# Nanobody mutations against a small ubiquitin-related modifier

The target was a small ubiquitin-related modifier (SUMO) from asterids, possibly a single domain of the full protein.

Target sequence: MDVCCLQDGNELFFRIRRSTQLKKLMGAYCDRQSMELNSVAFLFDGRRLRAEQTPHELEMEDGDEIDAMLHQTGGASA

Starting nanobody: QVQLQESGGGLVQAGGSLRLSCAASGNIDSIEYMGWYRQAPGKERELVAGIDRGGDTYYADSVKGRFTISRDNAKNTVYLQMNSLKPEDTAVYYCAVGEESPYTSEIWEFYWGQGTQVTVSS

The target's site comprised strand residues D2, F13, F14, R15 and I16, loop residue T20, and helix residues K23, K24, L25, G27, A28, D31 and R32. The starting nanobody met it mainly through CDR3. Numbering is sequential along each chain, with no antibody scheme.

All structures and binding changes here came from a model's predictions, and none was measured. Each step mutated the best nanobody so far, called the parent, and was compared with it.

## Step 1: Y103R and E106D

This CDR3 pair was likely detrimental to binding. In the parent, Y103 lay against the target's K24, G27, A28 and D31, while E106 formed a salt bridge with K24. The variant had no reliable pose. Aspartate keeps the charge but may have been too short for that bridge, although either mutation could have been responsible. The parent was kept.

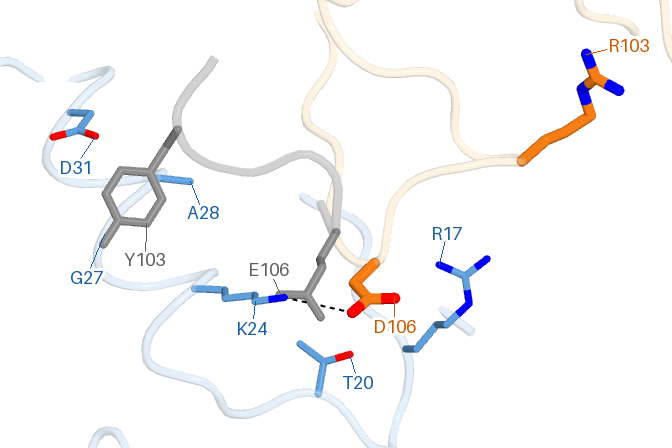
Y103R and E106D near the target's K24, G27, A28 and D31, with old side chains gray, new ones orange and target residues blue. Only one of the repeated predictions is pictured each time, with dashes for its possible hydrogen bonds; the discussion ignores those that don't recur across predictions.

## Step 2: Y58E and I107V

The predicted verdict on Y58E with I107V was beneficial. CDR2 position 58 had no consistent target contact before or after. In CDR3, the smaller valine kept all of isoleucine's partners, the target's F14, I16, K24, L25 and A28, so this largely hydrophobic patch appeared to accept either. Binder T104 gained a contact with K24 as Y103 lost one. Neither mutation could be credited alone, and both entered the parent.

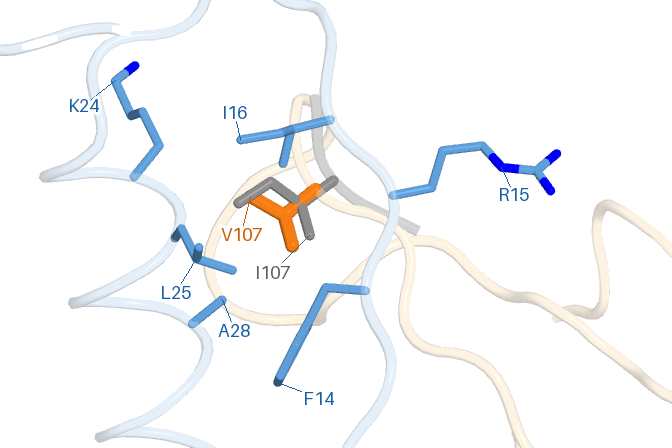
I107V among the target's F14, R15, I16, K24, L25 and A28.

## Step 3: F110N and Y111L

These CDR3 mutations made the nanobody bind far worse in the prediction. F110 had rested on the target's R15 and made a backbone hydrogen bond with F13, while Y111 lay against R32. The variant could not be placed with confidence, perhaps because flat rings cover arginine side chains better than their replacements do. Both were dropped.

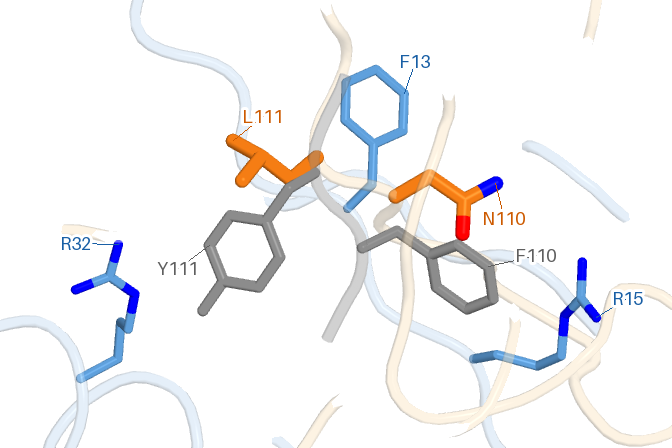
F110N and Y111L laid onto the parent's pose, beside the target's F13, R15 and R32.

## Step 4: Y103W and T104N

The pair was predicted to destabilize the complex. Y103 had covered the target's G27, A28 and D31, and T104 had touched K24, but the variant's position was uncertain. Tryptophan may have been too bulky against the helix, or asparagine a poorer partner for the lysine's hydrocarbon stem. The parent stayed.

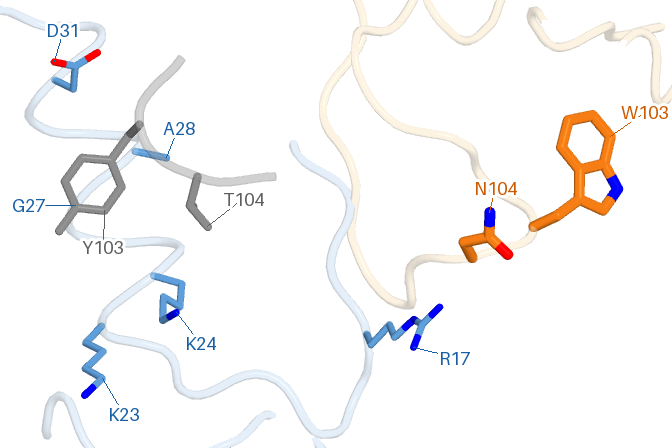
Y103W and T104N superimposed on the parent's pose, near the target's K24, G27, A28 and D31.

## Step 5: V107F and W108Y

V107F with W108Y was likely very detrimental to binding. V107 had sat between the target's strand and helix, with W108 hydrogen-bonded to R15 backbone to backbone. No dependable pose remained. A phenyl ring plausibly overfilled a space that suited valine and isoleucine, though tyrosine's share was unknown. Neither was kept.

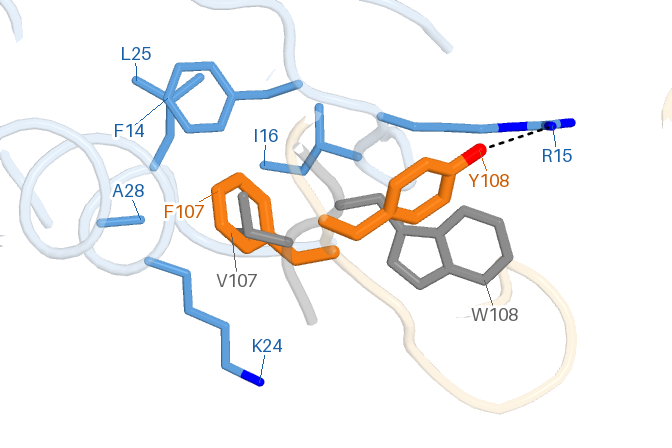
V107F and W108Y with the target's F14, R15, I16, K24, L25 and A28.

## Step 6: Y103I and F110L

The computed verdict on this pair was strongly detrimental. It removed both the ring on the target's helix at G27, A28 and D31 and the ring on R15. The model found no convincing arrangement, suggesting that hydrophobicity alone could not replace at least one of them. The parent was unchanged.

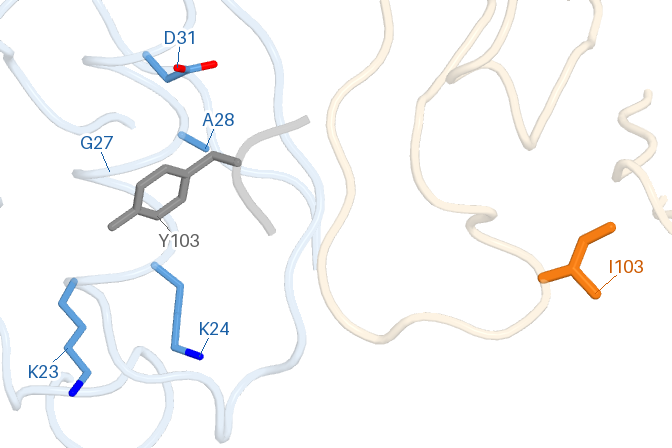
Y103I laid onto the parent's pose, by the target's K24, G27, A28 and D31.

## Step 7: Y103P and E106D

With these mutations, the nanobody was expected to bind far worse. They altered Y103's helix contact and E106's bridge to the target's K24, and left no trustworthy pose. Proline may also have constrained the CDR3 backbone, adding to any cost of the shorter acid. The pair was discarded.

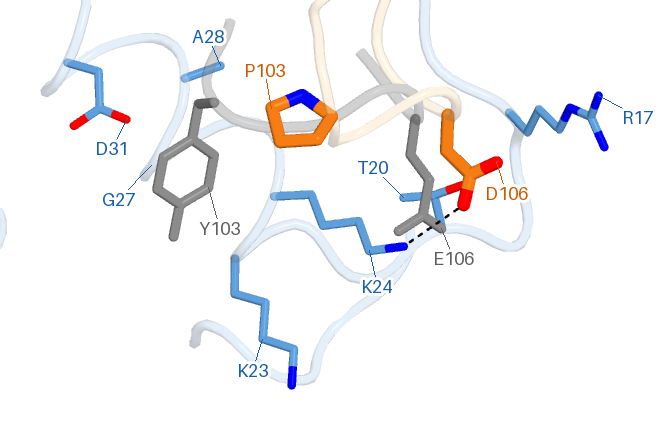
Y103P and E106D near the target's K24, G27, A28 and D31.

## Step 8: S101V and E106D

These mutations greatly destabilized the modelled complex. CDR3 residue S101 had only grazed the target's A28, while E106 paired with K24. The variant's placement was unresolved. Every variant carrying E106D had fared badly, but it was never tested alone, and valine's branched side chain could also have disturbed the loop. The parent stood.

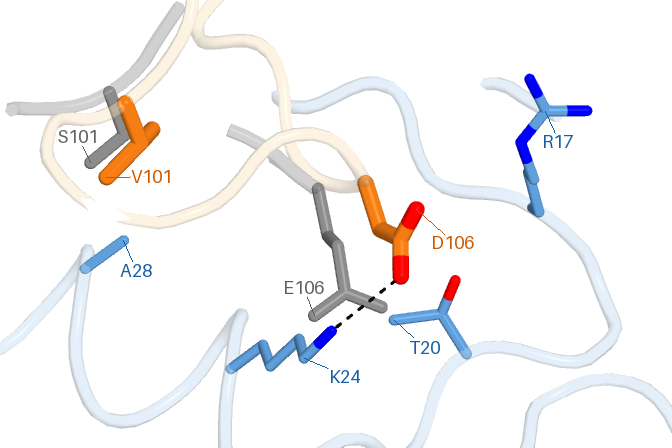
S101V and E106D by the target's R17, T20, K24 and A28.

## Step 9: F110E and Y111F

This pair was likely to harm binding severely. F110 and Y111 had lain against the target's R15 and R32, respectively, and the variant had no credible pose. Glutamate could in principle pair with R15, but losing the ring may have mattered more. The removal of Y111's hydroxyl was not assessed separately. Both were set aside.

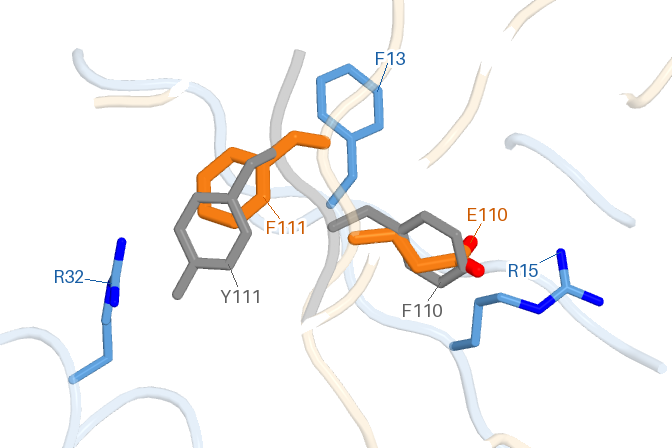
F110E and Y111F with the target's F13, R15 and R32.

## Step 10: Y33F

Y33F was predicted to be inconsequential. Neither ring at this CDR1 position touched the target consistently, which would explain why the hydroxyl mattered little. Binder W108 picked up a contact with the target's R15, but the mutation was not adopted.

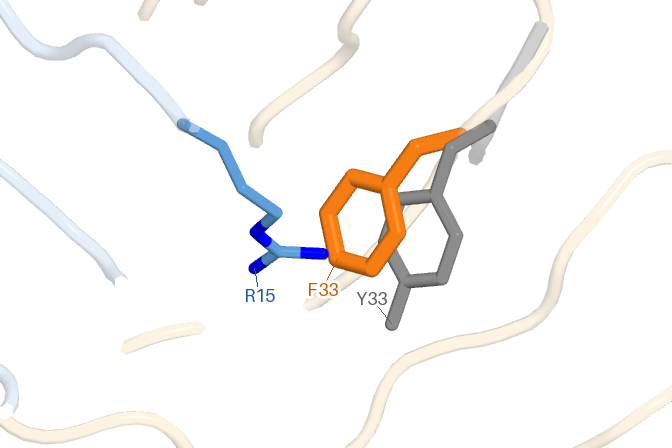
Y33F and the target's R15.

## Step 11: W108L

W108L made the nanobody bind far better in the model. Leucine preserved the backbone hydrogen bond to the target's R15 and also nestled against that residue. Binder Y33 now reached R15 too, and E58, carried since step 2, formed a salt bridge with it. Removing the bulky indole probably let these residues close around the arginine. This variant became the parent.

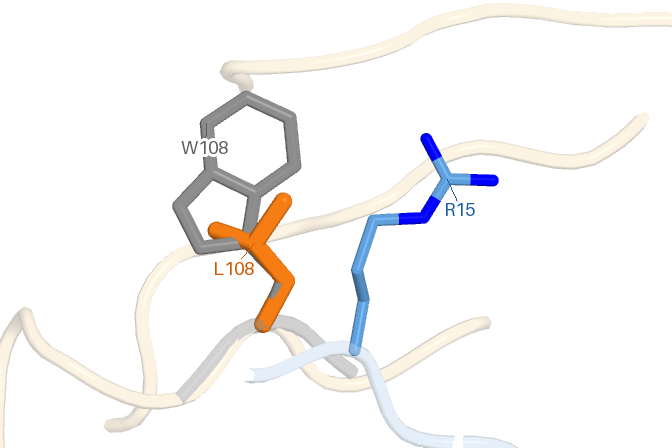
W108L beside the target's R15.

## Step 12: Y103R and T104D

The pair left the complex's predicted stability about unchanged. R103 kept tyrosine's contact with the target's G27, lost A28 and formed a salt bridge with D31. D104 touched K24 as threonine had, without a salt bridge. The new charge pair may have offset the lost packing, so a ring at 103 appeared dispensable in this setting. The parent was retained.

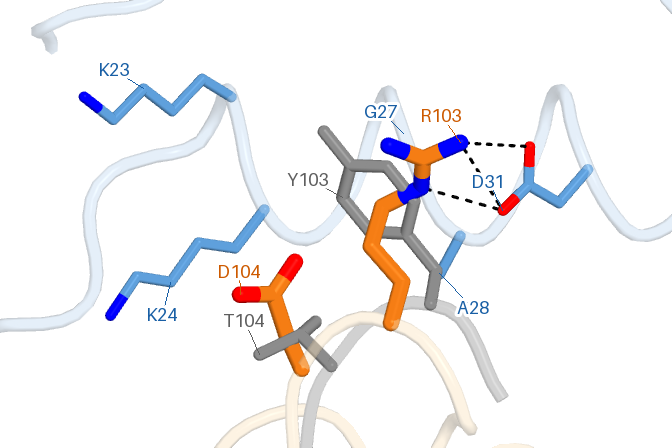
Y103R and T104D against the target's K23, K24, G27, A28 and D31.

## Step 13: Y33F

On the parent carrying L108, Y33F was likely beneficial for binding. Both tyrosine and phenylalanine lay against the target's R15, so the contacts did not explain the gain directly. Unlike in step 10, the position was now at the interface, where shedding a hydroxyl may have reduced the cost of burying it. F33 was carried forward.

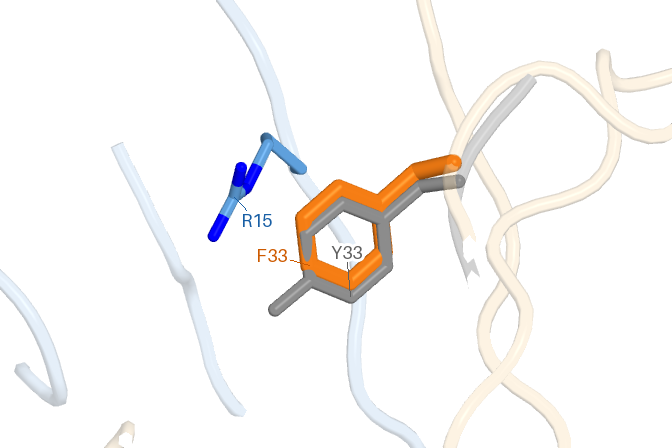
Y33F next to the target's R15.

## Step 14: F110L

The predicted verdict on F110L alone was strongly detrimental. F110 had packed against the target's F13 and R15 and hydrogen-bonded to the F13 backbone. With leucine, no reliable pose emerged. Leucine can make the same backbone bond, so the ring itself probably held this segment in place, consistent with steps 3, 6 and 9. F110 stayed.

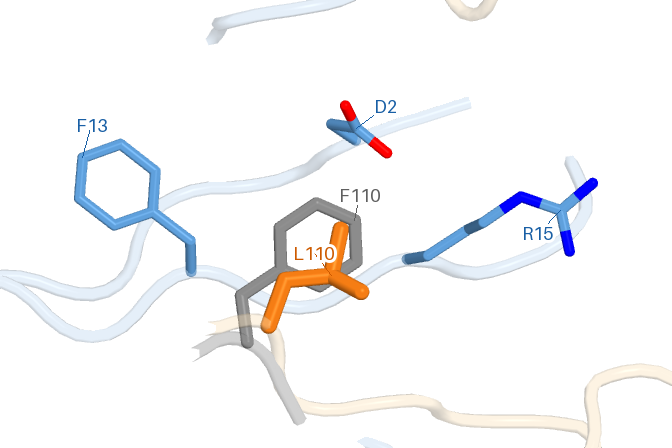
F110L near the target's D2, F13 and R15.

## Step 15: T104E

T104E was expected to make the nanobody bind worse. Glutamate touched the target's K24 as threonine had, but formed no salt bridge, and the contacts offered no clear cause for the loss. As in step 12, an acid here gained no charge pair with the lysine. T104 was kept.

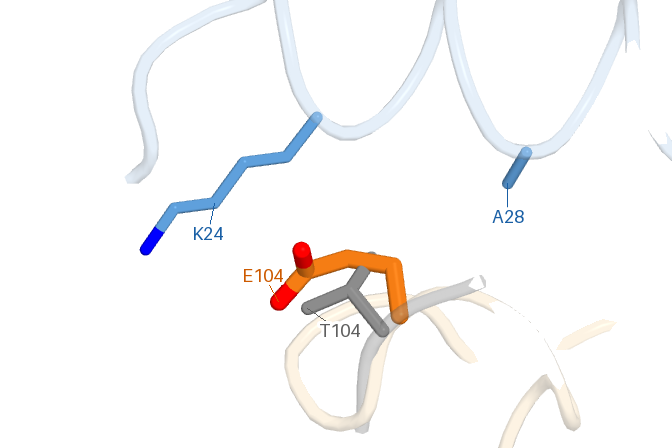
T104E by the target's K24 and A28.

## Step 16: S101T

S101T greatly destabilized the predicted complex. Where serine had merely brushed the target's A28, threonine pressed against F14 and A28. However, binder T104 lost its contact with K24, and Y111 lost R32. The added methyl probably displaced the loop, which would also fit the result with valine in step 8. The mutation was dropped.

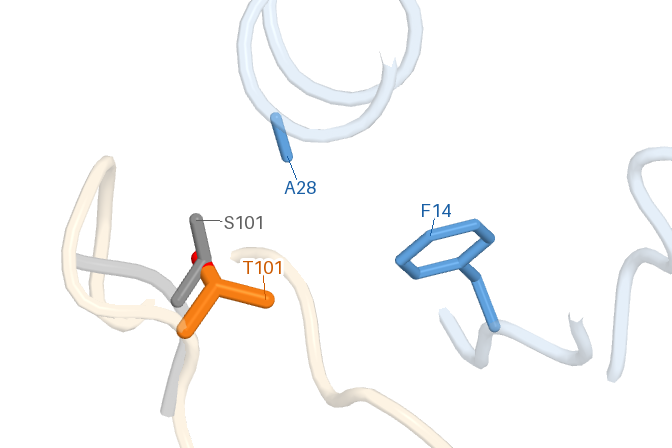
S101T against the target's F14 and A28.

## What the predictions favored

The best design came from step 13 and carried Y33F, Y58E, I107V and W108L. It had a confidently modelled interface and was predicted to bind far better than the starting nanobody.

Final nanobody: QVQLQESGGGLVQAGGSLRLSCAASGNIDSIEFMGWYRQAPGKERELVAGIDRGGDTEYADSVKGRFTISRDNAKNTVYLQMNSLKPEDTAVYYCAVGEESPYTSEVLEFYWGQGTQVTVSS

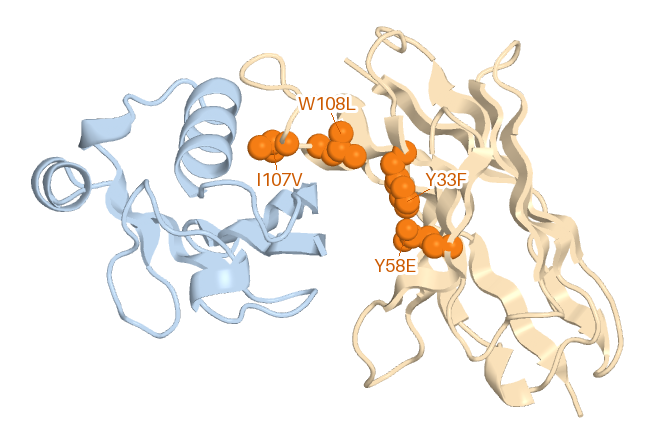
The final complex, with the target pale blue, the binder pale orange and side chains that differ from the start as orange spheres.

The predictions favored a CDR3 that paired with the target's strand through backbone bonds from 108 to R15 and from 110 to F13. Binder position 110 needed its phenylalanine, while 107 suited a branched aliphatic residue between strand and helix. The target's R15 was best surrounded by a compact leucine at 108, a phenylalanine at 33 and a glutamate at 58. Framework Y37 also hydrogen-bonded to the target's D2 and R15, and framework W112 rested on F13, though neither was varied.

Along the target's helix, the favored design kept salt bridges from E106 to K24 and from E109 to R32, with Y111 also on R32. Position 103 accepted tyrosine or, alongside D104, arginine.

The predictions argued against replacing F110, enlarging S101, retaining tryptophan at 108 or placing glutamate at 104. Shortening E106, adding a ring at 107 and altering Y111 also looked unfavorable, but were tested only alongside other mutations.